# Designing an Antibody Against a DUF1330 Domain-Containing Protein

The target is a DUF1330 domain-containing protein from Actinomycetes; the sequence shown may be one domain of it.

Target sequence: MPAYVIVNFDVLDEVAGAAYAVAAQQSILAYGGHHLIAGPVPEPAEGSWDSAGFAVIEFPDMVTIKTWYDSSEYRRARDIREGKARVSMLFVDGISPGGFSHQAQ

Starting antibody Fv, heavy-chain and light-chain variable domains, each numbered sequentially from its first residue: VH: QVQLQQPGADLVRPGVSVKLSCKASGYDDFDFGLNWVKQRPGQGLEWIGMIGESGTLRRLSQKFKDKATLTVDKSSSTAYMQLSSPTSEDSAVYYCARFGAEDYLIDYWGQGTLVTVSA VL: DIVLTQSPASLTVSLGQRATISCRASKSVSFFGVSWLEWYQQKPGQPPKLLIYRGSGLSSGIPARFSGSGSRTDFTLTINPVEADDVATYYCQQDLYYPDTFGGGTKLEIK

Computed backbone of the complex, before any changes:
Amino acid sequence: MPAYVIVNFDVLDEVAGAAYAVAAQQSILAYGGHHLIAGPVPEPAEGSWDSAGFAVIEFPDMVTIKTWYDSSEYRRARDIREGKARVSMLFVDGISPGGFSHQAQ
Amino acid sequence: QVQLQQPGADLVRPGVSVKLSCKASGYDDFDFGLNWVKQRPGQGLEWIGMIGESGTLRRLSQKFKDKATLTVDKSSSTAYMQLSSPTSEDSAVYYCARFGAEDYLIDYWGQGTLVTVSA
Amino acid sequence: DIVLTQSPASLTVSLGQRATISCRASKSVSFFGVSWLEWYQQKPGQPPKLLIYRGSGLSSGIPARFSGSGSRTDFTLTINPVEADDVATYYCQQDLYYPDTFGGGTKLEIK
Repeated sequence: MPAYVIVNFDVLDEVAGAAYAVAAQQSILAYGGHHLIAGPVPEPAEGSWDSAGFAVIEFPDMVTIKTWYDSSEYRRARDIREGKARVSMLFVDGISPGGFSHQAQ
Repeated sequence: QVQLQQPGADLVRPGVSVKLSCKASGYDDFDFGLNWVKQRPGQGLEWIGMIGESGTLRRLSQKFKDKATLTVDKSSSTAYMQLSSPTSEDSAVYYCARFGAEDYLIDYWGQGTLVTVSA
Repeated sequence: DIVLTQSPASLTVSLGQRATISCRASKSVSFFGVSWLEWYQQKPGQPPKLLIYRGSGLSSGIPARFSGSGSRTDFTLTINPVEADDVATYYCQQDLYYPDTFGGGTKLEIK
């Protein structure tokens, strides 16, 4: 069952943010992840939304997400953003969206 | 240093599956992914998929999910792509290419294998 | 899939002139100031060679007369000045979204 990382992101230092993005992408690819959403600020429909950045990343399963998060590759990326970005991150178990192709295995 | 070795050509009969090889040598470590790319004569490039040296990292584009099977023999550092039920549409050069270890850019390419499916 | 549309499909320039090749993405391939778009050069009978990474970075060993610019959905490869060795087909590639995709290519010729 695919699983998802959902990220709200506020970059405090643009140089560090770009460096984090590069290192994070490298770690994501190394663990079989890929972005479904990377970029535009979500348009709020109800309530308040105070983050400038939003991403959704798909991984093969929840175990892989946790392995990736604790990996040396992602720890290197996480060190880059320490004190340089505010991040809220959720790991969610799920099913691939309907109407989109996804190659399992 | 890093070398991706592919056979230069393979002549294939229609419907007879073929297994293309890509042997990594030197200091090559493709745990970050070895990519396969198709190029038909006079056409552009098309990403097929990727596989890591452990075999647990594997992605195929949807177009190729029933056409290509990616495998790896870790002991020999050799990646394979099997084309099932080849047709003339499968006649192409097939490249293997890897991510750089530090930048994950596809920056080192094999010389490609020309697959010709006889009519 | 992210569609990369290259224009023109082919162009012919004189030696010493500027060549400009466009790549438009169907969705932004930029994320926090990083553009996930590469440019490759391919000469007949050879594998592609990485020219430009992440929109504007010059790959090792590539002459400074190659440059990349643009962001989000609109990107440009510039060759200035064009030299005889530049006869090739040029491809853009995005590697932010799955699956990786390539543009249709732009063939450069010298008149």

Every structure and every outcome below is computed, a prediction drawn from a modelled interface and not a laboratory measurement.

## Light-chain CDR-L1 and heavy-chain position 58

The first variant combines heavy-chain R58P with light-chain F31W/W36F. Its predicted outcome is a gain of affinity, so it becomes the baseline. In the starting design, light-chain Phe31 packs against target His35, Ala38, Gly39 and Ala55. Trp31 keeps His35 and Ala38 and adds Phe9, Tyr20, Ala21 and Ala24. Light-chain Trp36 touches target Ala21, Val22 and Gln25, while Phe36 keeps only Gln25. Heavy-chain Arg58 is marginal, near target Gln105; Pro58 rests on Gln103. The broader aromatic surface at position 31 may help, but the three changes arrive together and can't be credited separately.

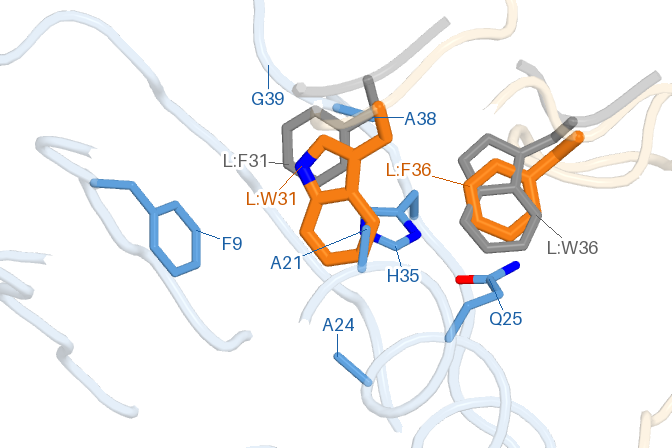
Light-chain F31W and W36F beside target residues Phe9, Ala21, Ala24, Gln25, His35, Ala38 and Gly39, with old side chains in gray, new ones in orange and the target in blue. Here and below, any dashes link polar atoms that lie close in one sampled model; the text counts only contacts that most of the models share.

Next comes heavy-chain D103Y with light-chain W31F/F36V. Checked in silico, it looks like a severe binder downgrade, and the baseline stays. In the baseline, Trp31 covers a broad patch of the target from Phe9 to Ala38, Phe36 packs on Gln25, and heavy-chain Asp103 sits only at the edge of Gln26. The model finds no trustworthy way to dock the variant, so its new contacts can't be read. Nor can the loss be assigned to any one of the three changes.

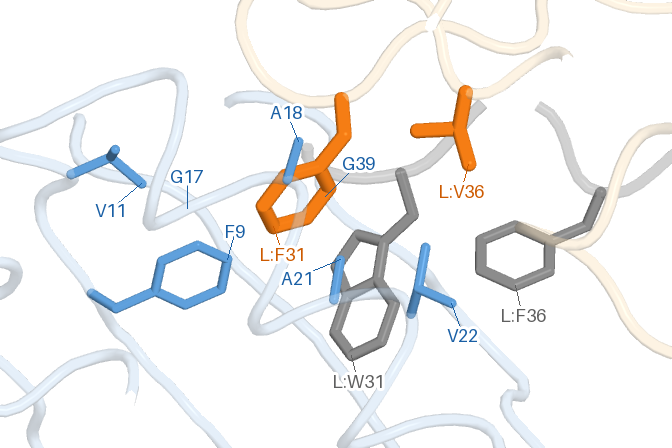
Light-chain W31F and F36V, drawn with target residues Phe9, Val11, Gly17, Ala18, Ala21, Val22 and Gly39.

## Heavy-chain CDR-H2 and the neighbouring loops

Against the target, heavy-chain R59L/E102Y with light-chain Y98W makes for a worse binder, by prediction, and isn't carried forward. Baseline Arg59 packs on target Gly32 and its side chain hydrogen-bonds to that residue's backbone. Leu59 still packs there and reaches Phe100, but a leucine side chain can't hydrogen-bond. Tyr102 gains a hydrogen bond from its own backbone to Gln26. Light-chain Trp98 keeps His34 and adds Phe100, but the backbone pairing with His35 goes. Losing the arginine's polar contact is one plausible cost, though the changes aren't separated.

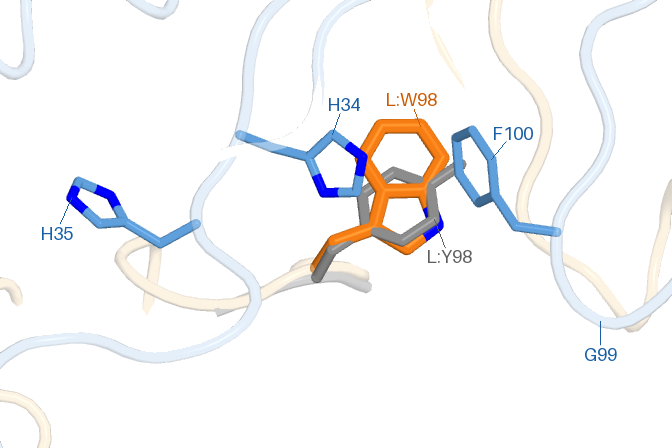
Light-chain Y98W near target residues His34, His35, Gly99 and Phe100.

For heavy-chain L57Y alone, the predicted outcome is essentially no change in affinity, so the baseline is kept. Leu57 packs on target Pro60. The larger Tyr57 instead touches Tyr31, Gly32 and Thr64. More contacts bring no predicted benefit, which suggests that this position tolerates either side chain.

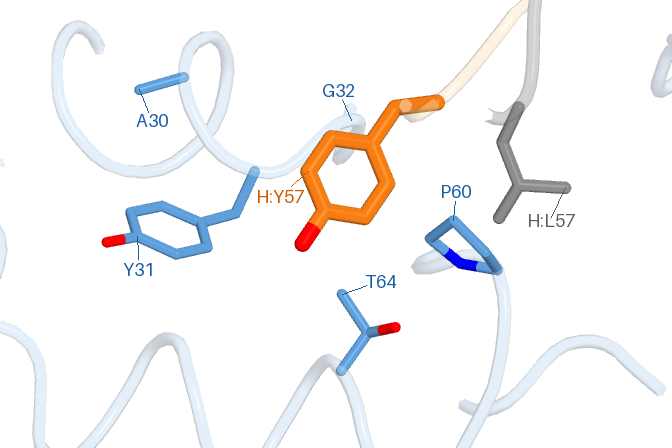
Heavy-chain L57Y with target residues Ala30, Tyr31, Gly32, Pro60 and Thr64, the old binder laid onto the new pose.

## CDR-L1 against the target helix, with heavy-chain CDR-H3

The next variant joins heavy-chain P58V/Y104W to light-chain F32S. Checked in silico, it looks like a binder downgrade, and the baseline stands. Light-chain Phe32 packs on target Phe9, Val11, Gly17, Tyr20 and Ala21; Ser32 replaces all of that with a side-chain hydrogen bond to the backbone of Gly17. Heavy-chain Trp104 keeps Leu29 and Ala30 but drops Gln26, and Val58 loses the contact Pro58 made with Gln103. The lost greasy packing at position 32 is a reasonable suspect, but this combination can't isolate it.

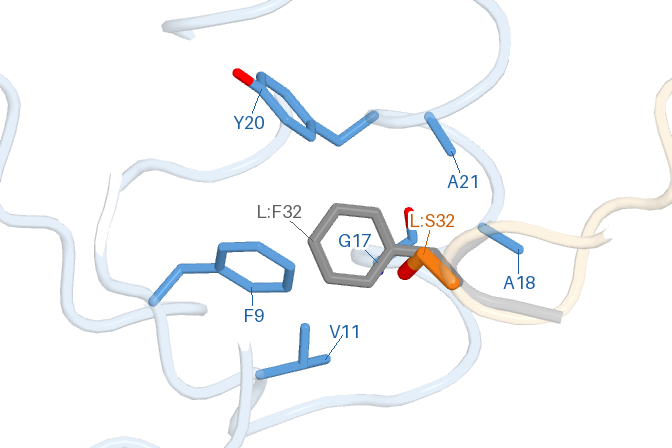
Light-chain F32S and the surrounding target residues Phe9, Val11, Gly17, Ala18, Tyr20 and Ala21.

Against the target, light-chain V34F makes for a far worse binder in the prediction, so Val34 remains. Val34 nestles against target Ala18, Ala21 and Val22, small residues on a helix. With Phe34, the model no longer settles on a dependable pose. The likely reason is size: phenylalanine is much bulkier than valine.

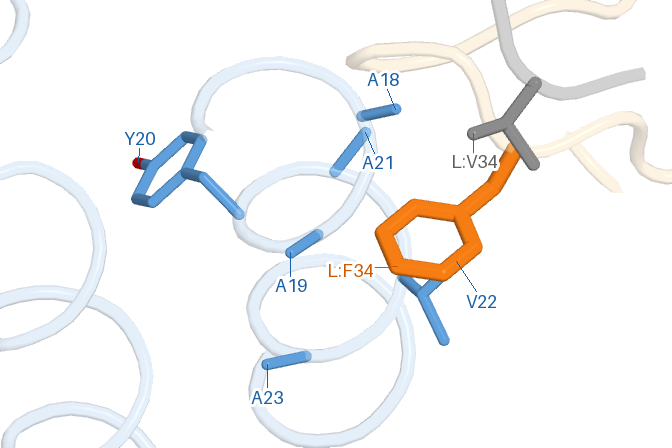
Light-chain V34F beside target residues Ala18, Ala19, Tyr20, Ala21, Val22 and Ala23, the variant laid onto the earlier design's pose.

For heavy-chain D103F, the predicted outcome is a loss of affinity, and the change is dropped. Both Asp103 and Phe103 have only marginal contact with target Gln26. Elsewhere, heavy-chain Arg59 picks up a salt bridge with target Glu58, while light-chain Trp31 lets go of Phe9. These shifts don't clearly explain the result.

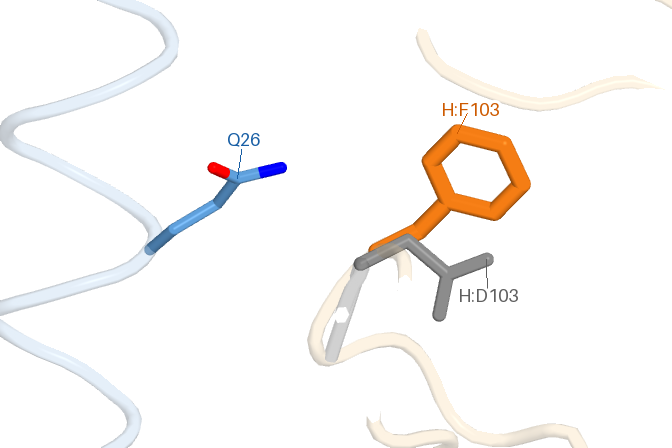
Heavy-chain D103F next to target residue Gln26.

Light-chain V34A tests the other direction in size. Checked in silico, it looks like a wash, so the baseline is unchanged. Ala34 keeps target Ala18 but gives up Ala21 and Val22. Around it, light-chain Phe36 gains Ala21, heavy-chain Gln62 hydrogen-bonds to target Ser101, and Trp31 loses Phe9. Small side chains appear to be accepted here, perhaps with neighbours making up for lost packing.

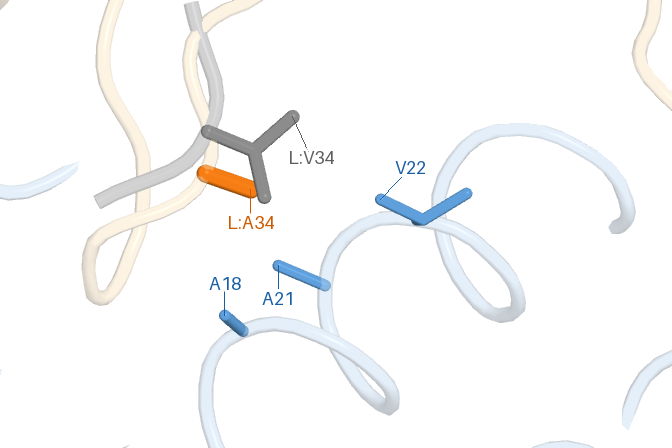
Light-chain V34A facing target residues Ala18, Ala21 and Val22.

## Light-chain position 54 and the core of CDR-L1

Against the target, light-chain R54E makes for a worse binder, the model predicts, and Arg54 stays. Both side chains pack on target Val22, so that contact alone can't account for the drop. Heavy-chain Tyr104 loses Ala30 and Trp31 loses Phe9, while Phe36 gains Ala21. The reversal from positive to negative charge may be what hurts.

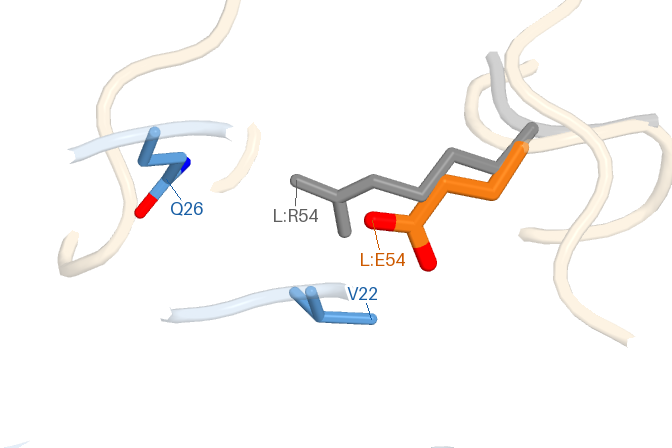
Light-chain R54E with target residues Val22 and Gln26.

Light-chain F32S now appears by itself. Its predicted outcome is a loss of affinity, leaving the baseline in place. Once more, Ser32 trades packing on five target residues for a side-chain hydrogen bond to the backbone of Gly17. With no other change present, the likely cause is the loss of hydrophobic surface.

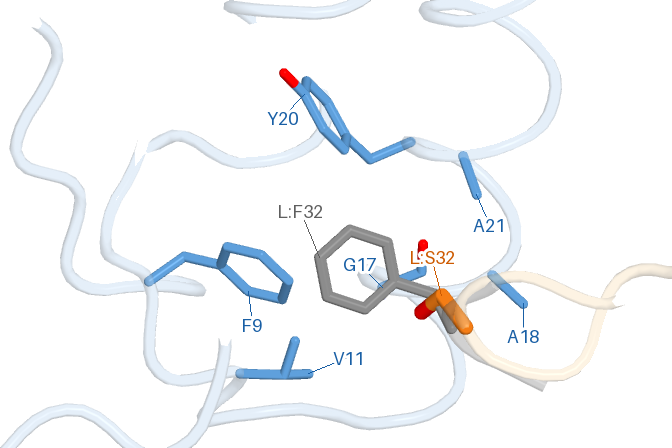
Light-chain F32S on its own, with target residues Phe9, Val11, Gly17, Ala18, Tyr20 and Ala21.

Checked in silico, light-chain F36Y looks like a drastic binder downgrade, and Phe36 is retained. Phe36 packs on target Gln25; with Tyr36, no reliable pose emerges. Tyrosine differs from phenylalanine only by a hydroxyl, so that added polar group probably fits poorly here, though the contacts don't show why.

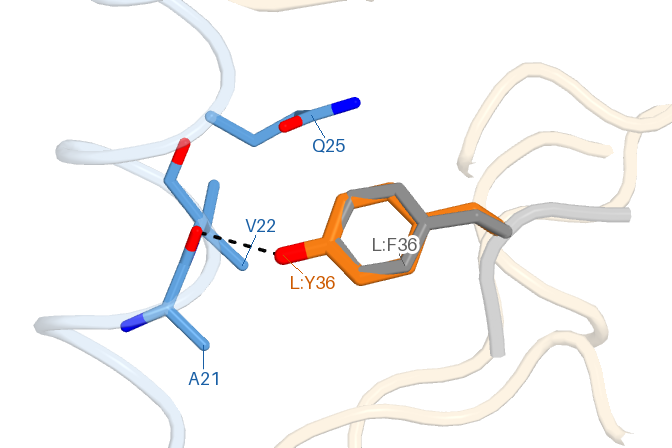
Light-chain F36Y near target residues Ala21, Val22 and Gln25.

Against the target, light-chain F32L makes for a better binder, again by prediction, and becomes the new baseline. Leu32 keeps Phe9, Tyr20 and Ala21 while releasing Val11 and Gly17. Heavy-chain Asp103 gains a backbone hydrogen bond to Gln26, and Gln62 gains one to Ser101; Trp31 loses Phe9. A smaller side chain that is still hydrophobic seems to suit this spot.

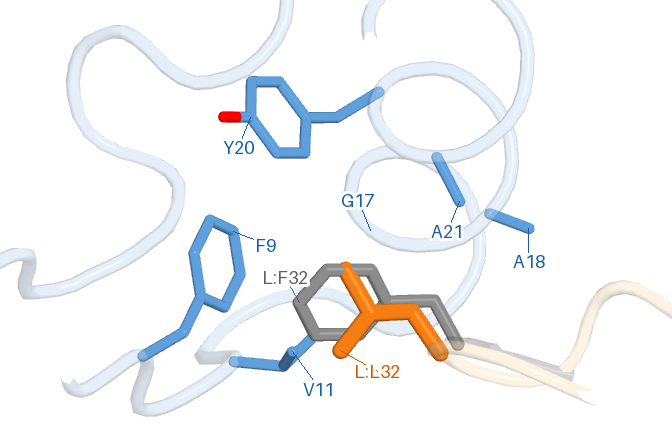
Light-chain F32L among target residues Phe9, Val11, Gly17, Ala18, Tyr20 and Ala21.

## Light-chain CDR-L3 and the rim of the interface

For light-chain D100F, the predicted outcome is a gain of affinity, and the baseline moves to this variant. Asp100 has no lasting target contact, whereas Phe100 packs on Leu29, where light-chain Tyr98 joins it. Heavy-chain Arg59 shifts its side-chain hydrogen bond to the backbone of Leu29, giving up those to Gly32 and His34, and Gln62 loses Ser101. New hydrophobic contact with Leu29 is the likely benefit.

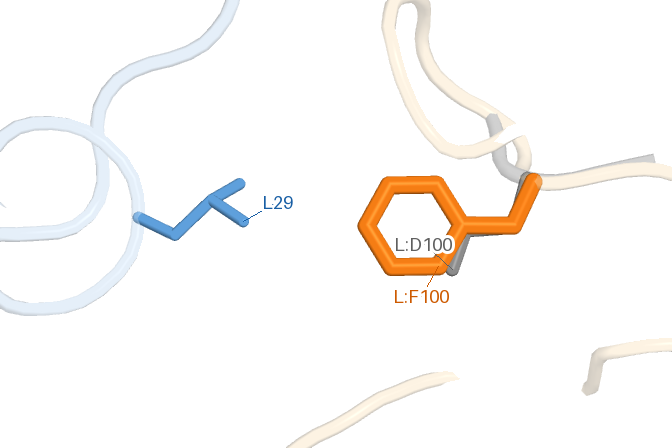
Light-chain D100F and target residue Leu29.

Heavy-chain L57Y returns in this new setting. Checked in silico, it looks like a wash, and Leu57 stays. Leu57 now packs on target Tyr31; Tyr57 keeps that and adds Gly32, Pro60 and Thr64. As before, the wider reach earns no clear predicted gain.

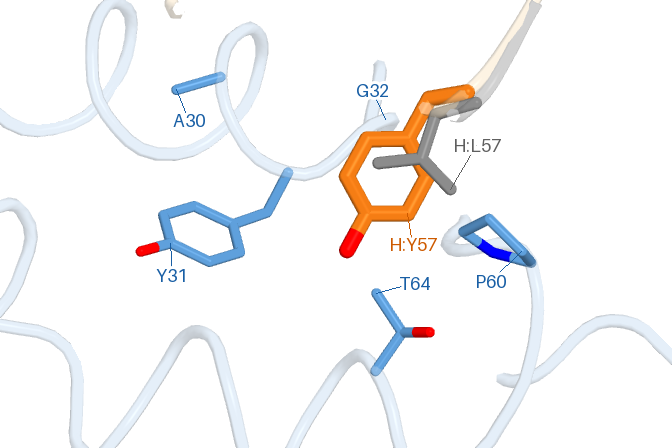
Heavy-chain L57Y in the later baseline, with target residues Ala30, Tyr31, Gly32, Pro60 and Thr64.

Against the target, light-chain R54V makes for a practically unchanged binder, as modelled, so Arg54 is kept. Val54 only grazes Val22. Heavy-chain Met50 gains Leu29 as Tyr104 loses it, and Glu102 gives up its backbone hydrogen bond to Gln26. A positive charge therefore doesn't seem essential at position 54.

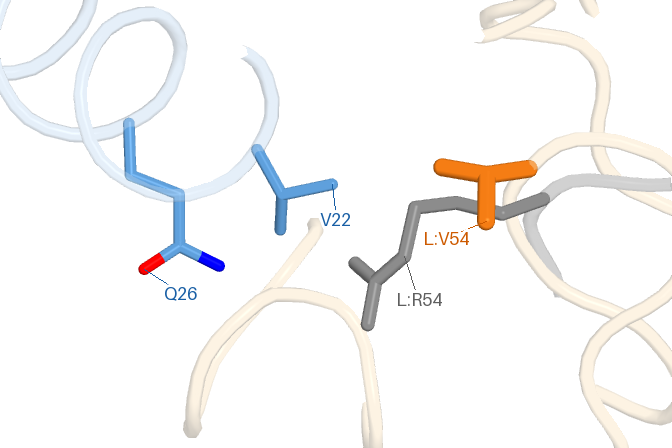
Light-chain R54V beside target residues Val22 and Gln26.

Last comes light-chain L32D/D95H/Y98E. The predicted outcome is a loss of affinity, and the baseline holds. Asp32 keeps target Ala21 but loses Phe9 and Tyr20. His95 preserves the backbone hydrogen bond to Gln25, and Glu98 keeps His34 but not Leu29. Placing a charge at hydrophobic position 32 is a likely problem, though the other changes may contribute.

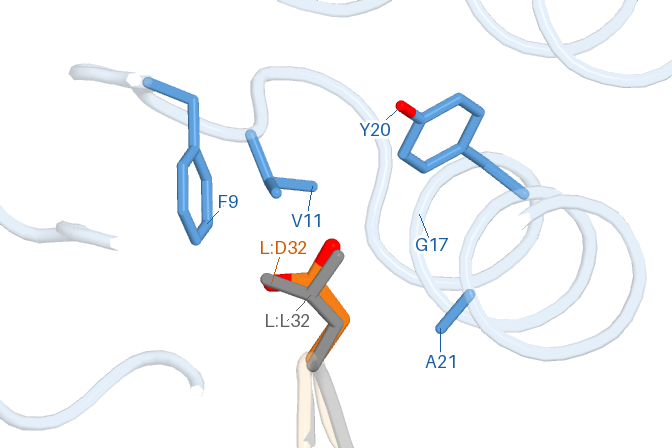
Light-chain L32D with target residues Phe9, Val11, Gly17, Tyr20 and Ala21.

The overall best is therefore the D100F variant, which carries heavy-chain R58P and light-chain F31W/F32L/W36F/D100F relative to the start. It is predicted to bind far better than the starting design.

Final antibody Fv, heavy-chain and light-chain variable domains: VH: QVQLQQPGADLVRPGVSVKLSCKASGYDDFDFGLNWVKQRPGQGLEWIGMIGESGTLPRLSQKFKDKATLTVDKSSSTAYMQLSSPTSEDSAVYYCARFGAEDYLIDYWGQGTLVTVSA VL: DIVLTQSPASLTVSLGQRATISCRASKSVSWLGVSFLEWYQQKPGQPPKLLIYRGSGLSSGIPARFSGSGSRTDFTLTINPVEADDVATYYCQQDLYYPFTFGGGTKLEIK

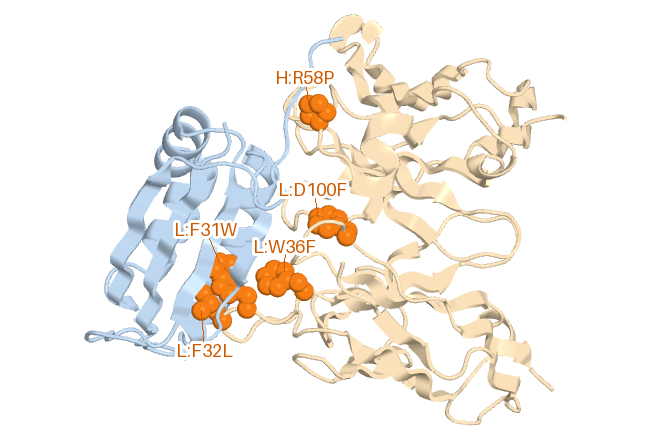
The whole final complex, with the target in pale blue, the binder in pale orange and the side chains that differ from the start as orange spheres.

## What this target wants from a binder

The predictions favor a hydrophobic light-chain surface against the target's helix and adjoining strands. At position 32, leucine does better than phenylalanine, and serine does worse; aspartate also fares badly, but only in a combination. Position 34 wants something small: valine and alanine rank alike, while phenylalanine is strongly disfavored. At 36, phenylalanine is preferred to tyrosine. Tryptophan at 31 belongs to the best design, but its own contribution is never isolated.

In CDR-L3, phenylalanine at 100 is favored for its reach to Leu29. Tyr97 and Leu96 line His35 and Ala38 in the final model, but neither is tested. Tyr98 packs on Leu29 and His34, and its replacements appear only in losing combinations.

On the heavy chain, Arg59 is worth keeping as a polar anchor, a cautious lesson since its only replacement comes with other changes. Asp103 is preferred to phenylalanine, for reasons the contacts leave open. Position 57 accepts leucine or tyrosine. At light-chain 54, arginine and valine rank alike, and glutamate is the one to avoid.